# Reading a minibinder interface on an OmpA-like domain

A tryptophan on one of the target's β-strands offers a broad aromatic surface, with a glutamate and several aliphatic side chains nearby. The target is an OmpA-like domain-containing protein from Xanthomonas campestris pv. translucens, and the binder has 79 residues. All structures and effects on binding here are computational predictions, with nothing measured.

Target sequence: MFEARSAHDLDRLIAFMQQPAMRGRALAVIGFATPDTANRLYPTIASNDRADVVAAYLSQRGIVVKRARGLGAARPLLGGDDTPAKVRNERVEIWLLDAGR

Starting binder: DDDDDFTRADLLTDPDAELVAQFYADDDGNLSEVAPGLRRTGDGRVTVRVPDYDDDDDRYTVVDMPLEEAVARYAAAEQ

Predicted complex (target, then binder):
Amino acid sequence: MFEARSAHDLDRLIAFMQQPAMRGRALAVIGFATPDTANRLYPTIASNDRADVVAAYLSQRGIVVKRARGLGAARPLLGGDDTPAKVRNERVEIWLLDAGR
Amino acid sequence: DDDDDFTRADLLTDPDAELVAQFYADDDGNLSEVAPGLRRTGDGRVTVRVPDYDDDDDRYTVVDMPLEEAVARYAAAEQ
């Protein structure tokens, strides 16, 4: 479960997926987390938990999620490599997949 | 069985997959939507939106590049 602010931003994604053009489409939800200097195991745990919580929220609202997985810090998506870690890898990616036929 | 080889590169190279949203988690664990950052434009090319970290107003630089370059930039952190 996550905070109401997070739910608000996820509701924008749900509205996008409810457009007629998105009918029958499915998502992949991919979680990431920054390496944690205090505990090297937590990126794996946090990224998977984040992906699962997001996928559950979306599924409860009728969105088909075919894949939900955390990738830890193994492959950071860059958009500011020199920025403190909280910007680099604390992310969830939403990939639109092929419509299920 | 090493499922850790599933990567952003796998999604980038899948012609049926498209990055349509991205969320940033802040220090309090709140998710905020950010631009997806990458979109295919056809003919083996993509556009990438790079955030302007000086600016809180959603400004981005848009860079057009071959898909191979985007894979190298955004899938490779093996160093």

The binder's first strand pairs with the target strand carrying that tryptophan, W95. Each candidate makes replacements in the parent sequence, meaning the best binder so far, and is compared with it.

## 1. E18D, D27Y and E78D

Binder E18 pairs with the backbone of target L96, while D27 and E78 form salt bridges with target K86 and R75. The combination is predicted to be severely damaging, and no reliable pose emerges. Removing one charge and shortening the reach of another may cost those bridges, but no single replacement can be blamed.

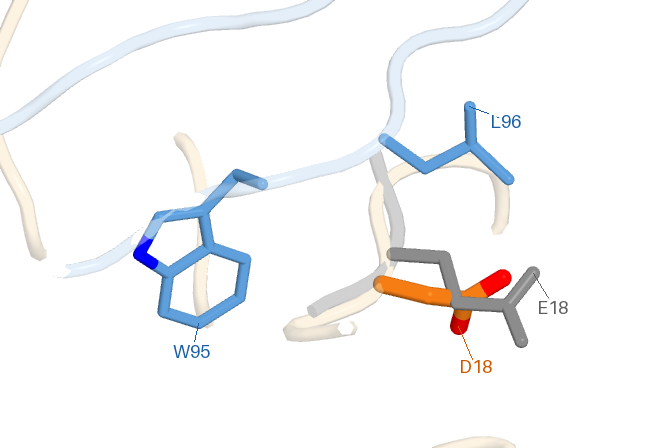
E18D beside target W95 and L96, with the old side chain gray, the new one orange and target residues blue. Dashes in these pictures mark polar contacts in a single prediction; a bond that most other predictions lack is treated as absent in the text.

## 2. E18W and Y74F

Binder E18 again starts paired with target L96, and Y74 rests on target L77. This pair is predicted to be damaging. W18 keeps the backbone bond and adds packing against target F16 and L96, but F74 has no stable contact. The binder shifts, reaching target R88 while its L11 leaves target I30. The lost packing may outweigh the gains.

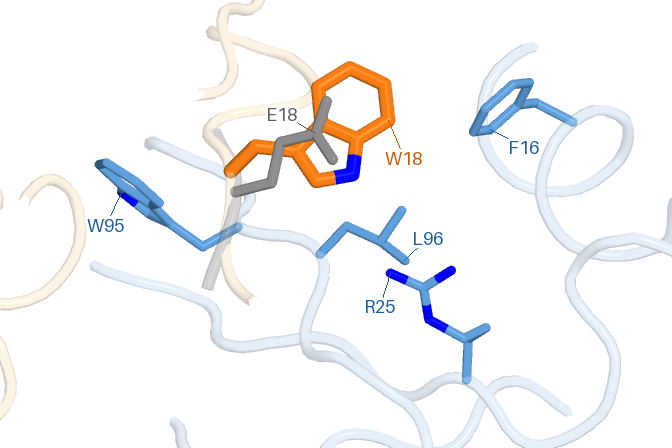
E18W with target F16, R25, W95 and L96.

## 3. A17V and P51N

Binder A17 lies against target W95, whereas P51 makes no lasting contact. The prediction is heavily damaging, with no dependable pose. Valine might crowd the tryptophan, or losing proline might loosen the binder's fold.

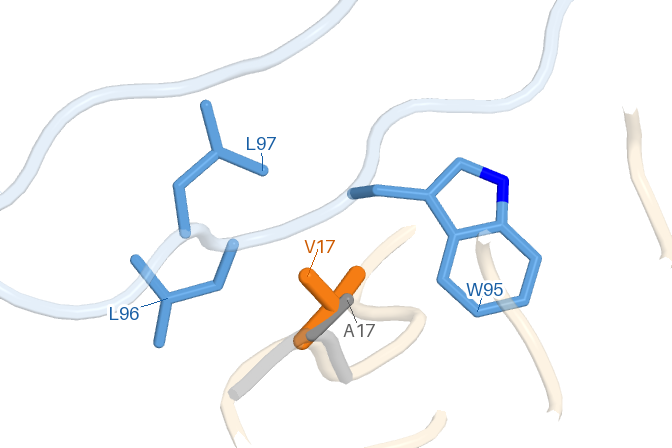
A17V near target W95, L96 and L97.

## 4. Y24R and Y74V

Binder Y24 covers target V87 and E90, and Y74 contacts target L77. Replacing both is predicted to be advantageous, and this becomes the parent sequence.

The new side chains only graze the target, but the pose shifts: binder A25 and D27 engage target R88, and binder R8 gains target I30. Shedding the rings may allow better seating. Candidate 2 also reached R88, so that contact alone cannot explain the gain.

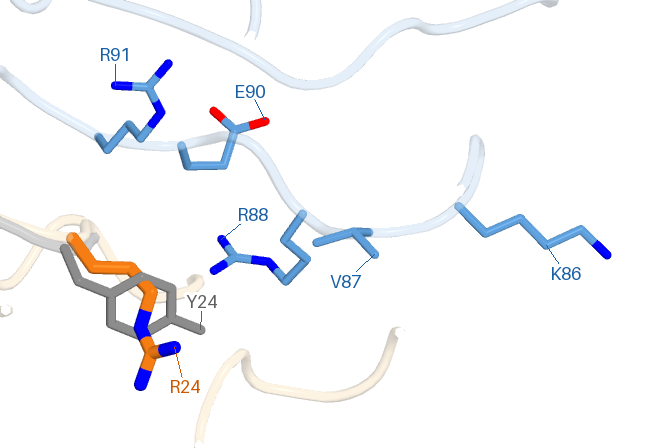
Y24R among target K86, V87, R88, E90 and R91.

## 5. D27I and D54N

Binder D27 now bridges to target R88, and D54 brushes target V87. Together the replacements are predicted to be strongly damaging. I27 hardly reaches the arginine and N54 has no persistent contact, although binder Y53 picks up V87. The missing salt bridge is a plausible cause.

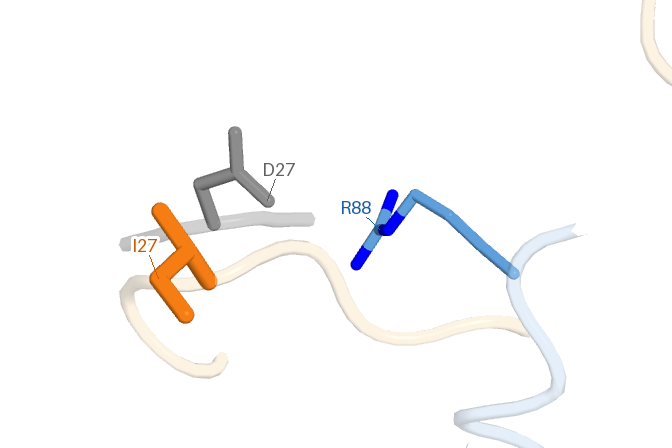
D27I beside target R88.

## 6. Q22V and R73K

Binder Q22 hydrogen-bonds to target R91, and R73 lies on target L78. This candidate is predicted to be highly damaging. K73 keeps its packing, but V22 only skims target R91, V92 and E93, and binder R8 loses target I30. Valine cannot make the side-chain hydrogen bond, which probably contributes.

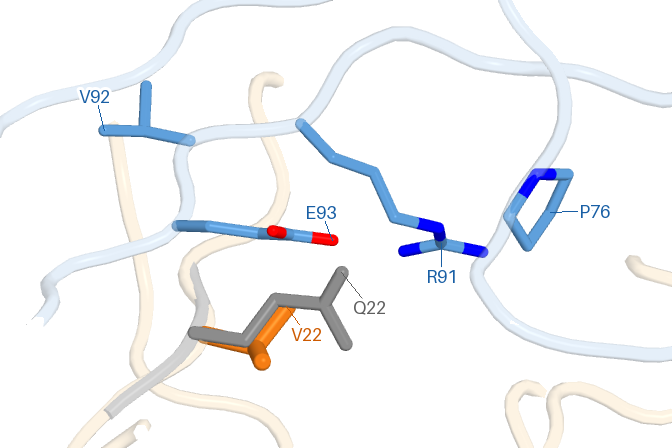
Q22V with target P76, R91, V92 and E93.

## 7. D54P

Binder D54 sits in a loop, just touching target V87. Proline here is predicted to be advantageous and joins the parent sequence.

P54 packs against V87, and binder D57 gains a salt bridge to target R91. Binder R73 and E78 also reach target L77 and L71, respectively. A nonpolar ring suits a valine neighbour, and its rigidity may help organize the loop.

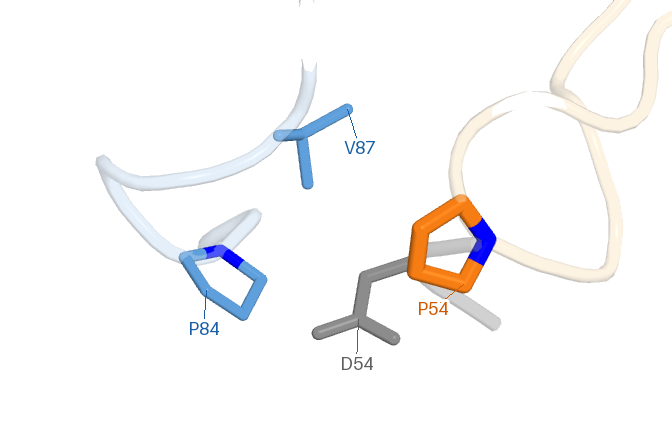
D54P near target P84 and V87.

## 8. V48R

Binder V48 makes a hydrophobic contact with target L77. The replacement is predicted to be very damaging. R48 hydrogen-bonds to the L77 backbone, but binder L12 and L38 lose target W95, and R73 loses L77. A long, charged side chain seems to disturb packing well beyond its own position.

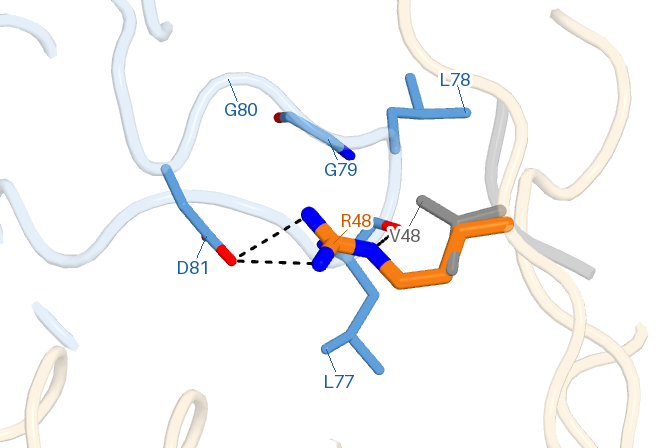
V48R beside target L77, L78, G79, G80 and D81.

## 9. L11I and V74I

Binder L11 leans on target W95, and V74 on target L77. The two isoleucines are predicted to be damaging. Both keep those partners, and I74 adds target L78, yet binder L38 loses W95 and other contacts with target R69 and L71 disappear. Even conservative changes of shape can apparently unsettle neighbours.

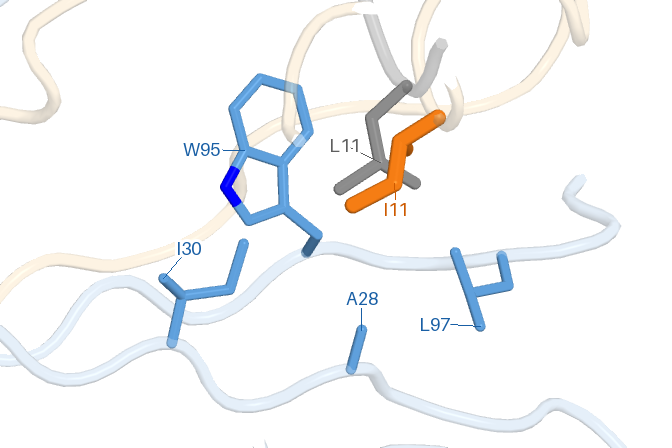
L11I with target A28, I30, W95 and L97.

## 10. D2E, N30H and L31A

Binder D2 has no regular partner, N30 touches target E3, and the L31 backbone bonds to target S6. The trio is predicted to be severely damaging and yields no trustworthy pose. Alanine could keep a backbone bond, so these contacts leave the result unexplained.

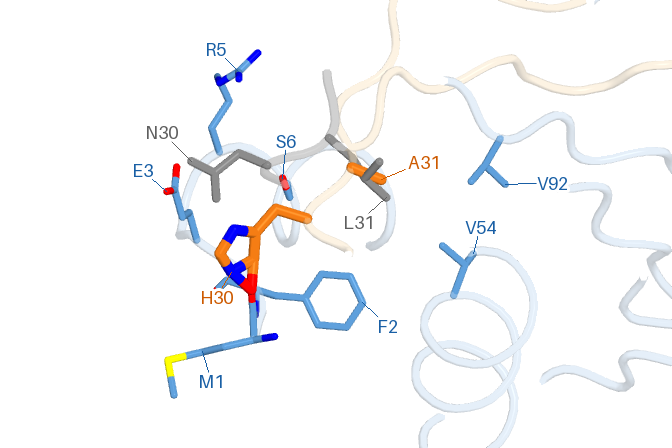
L31A and N30H near target M1, F2, E3, R5, S6, V54 and V92.

## 11. L19G

Binder L19 lies across target E93 and W95. Glycine is predicted to be strongly damaging, leaving no credible pose. It removes the side chain and makes the pairing strand more flexible, and both effects probably matter.

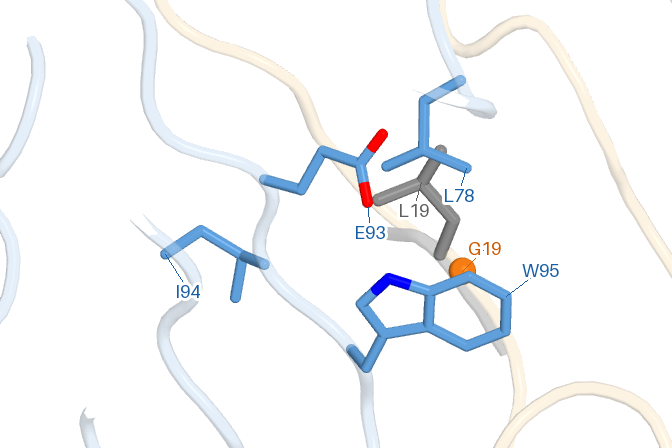
L19G with target L78, E93, I94 and W95.

## 12. D27L and S32N

Binder D27 pairs with the charge of target R88, while S32 grazes target D9. The prediction is heavily damaging, again without a reliable pose. Every candidate that removes D27 fares badly, suggesting that the acid matters, although each also carries other replacements.

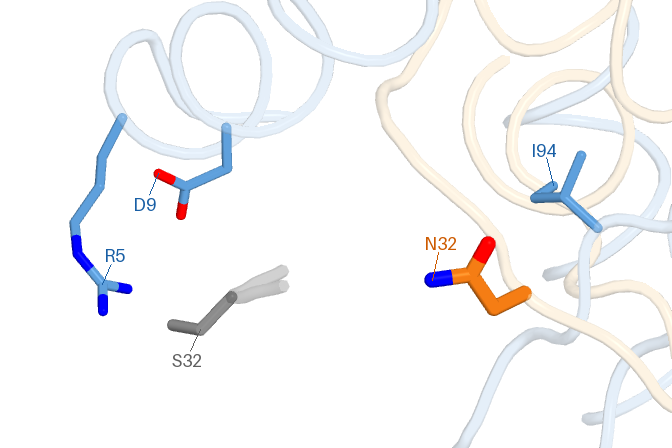
S32N, laid onto the parent's pose, near target R5, D9 and I94.

## 13. R8M, S32H and V50T

Binder R8 spans target I30, F32 and L71 and forms a salt bridge with target E93. S32 skims target D9, and V50 contacts target L78. This set is predicted to be highly damaging.

H32 and T50 keep much the same contacts. M8 touches target L71 and W95 but gives up I30, F32 and the salt bridge, making it the likeliest cause.

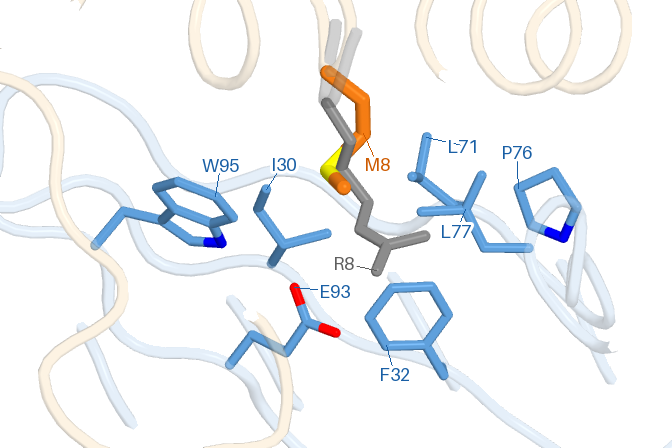
R8M among target I30, F32, L71, P76, L77, E93 and W95.

## 14. A70R, A77I and E78Y

Binder A70 lightly touches target L77, A77 brushes target A74 and R75, and E78 rests on target L71. These replacements are predicted to be very damaging. R70 reaches target L77 and W95, but I77 and Y78 have no stable partners, and binder L38 loses L77. The added bulk may push this helix out of position.

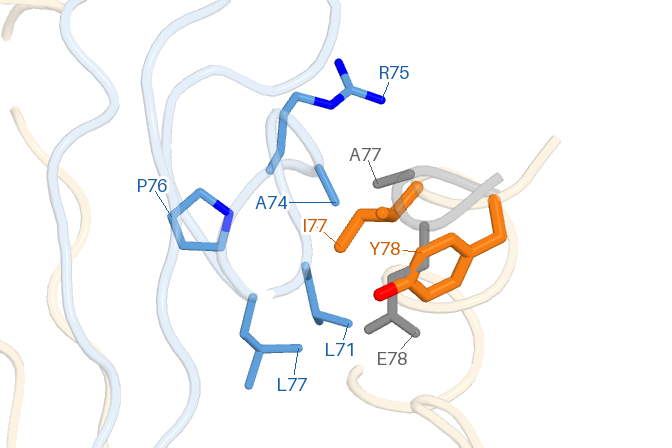
E78Y and A77I with target L71, A74, R75, P76 and L77.

## 15. R8L and A70V

Binder R8 combines packing on target I30, F32 and L71 with its bridge to target E93, while A70 just reaches target L77. The pair is predicted to be damaging. V70 packs against L77, but L8 contacts only target W95. As with methionine, a purely nonpolar side chain seems a poor substitute for arginine's reach and charge.

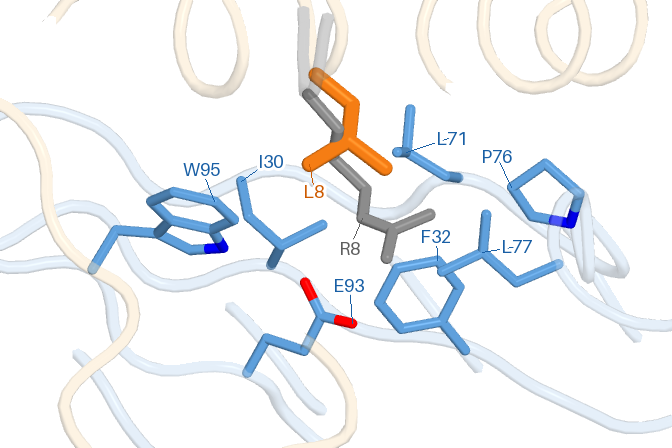
R8L among target I30, F32, L71, P76, L77, E93 and W95.

## 16. L19Q, G37S and V50T

Binder L19 covers target E93 and W95, G37 has no consistent contact, and V50 touches target L78. The combination is predicted to be advantageous and is carried forward.

Q19 and T50 preserve their packing, S37 adds a hydrogen bond to E93, and binder R8 gains W95, although P54 loses target V87. Better polar partnering around the glutamate may explain the gain, but none of the three is tested alone.

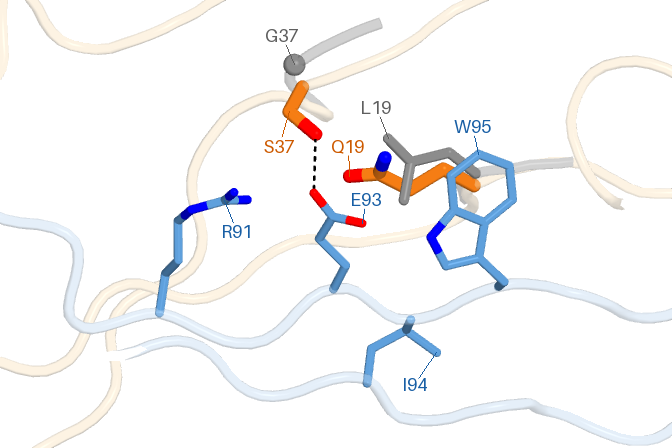
L19Q and G37S with target R91, E93, I94 and W95.

## What this target wants

The best design is candidate 16, carrying L19Q, Y24R, G37S, V50T, D54P and Y74V. Its modelled interface is confident, and it is predicted to be far better than the start.

Final binder: DDDDDFTRADLLTDPDAEQVAQFRADDDGNLSEVAPSLRRTGDGRVTVRTPDYPDDDDRYTVVDMPLEEAVARVAAAEQ

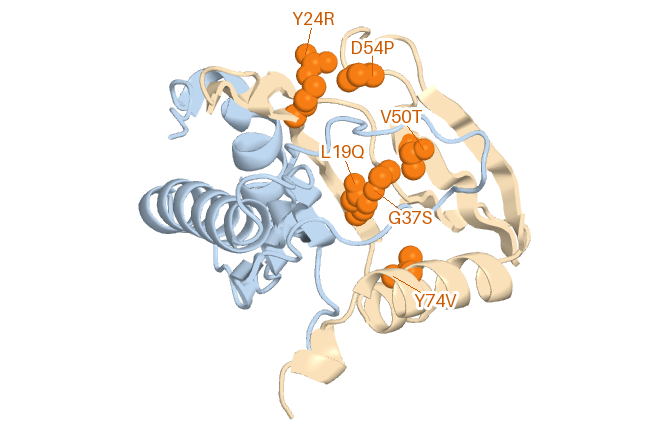
The final complex, with the target pale blue, the binder pale orange and side chains that differ from the start as orange spheres.

The predictions favor a binder strand whose backbone pairs with target E90, V92, I94 and L96. Along it, binder V20 and F23 supply hydrophobic packing, and Q22 offers a hydrogen bond to target R91. Position 19 needs a side chain that covers target E93 and W95, as leucine and glutamine do.

Around that strand, they favor arginine at binder position 8 and serine at 37 facing target E93, and aspartate at 27 facing target R88. Target W95, L77 and L78 suit the aliphatic side chains of binder L11, L38, V48 and V74. Proline helps in the loop at position 54, even though its direct contact does not persist.

The clearest things to avoid are glycine at binder position 19 and arginine at 48. Evidence from combined replacements also argues against nonpolar residues at 8, 22 or 27 and extra bulk in the binder's last helix. A new contact is no guarantee of a better prediction when existing packing is lost with it.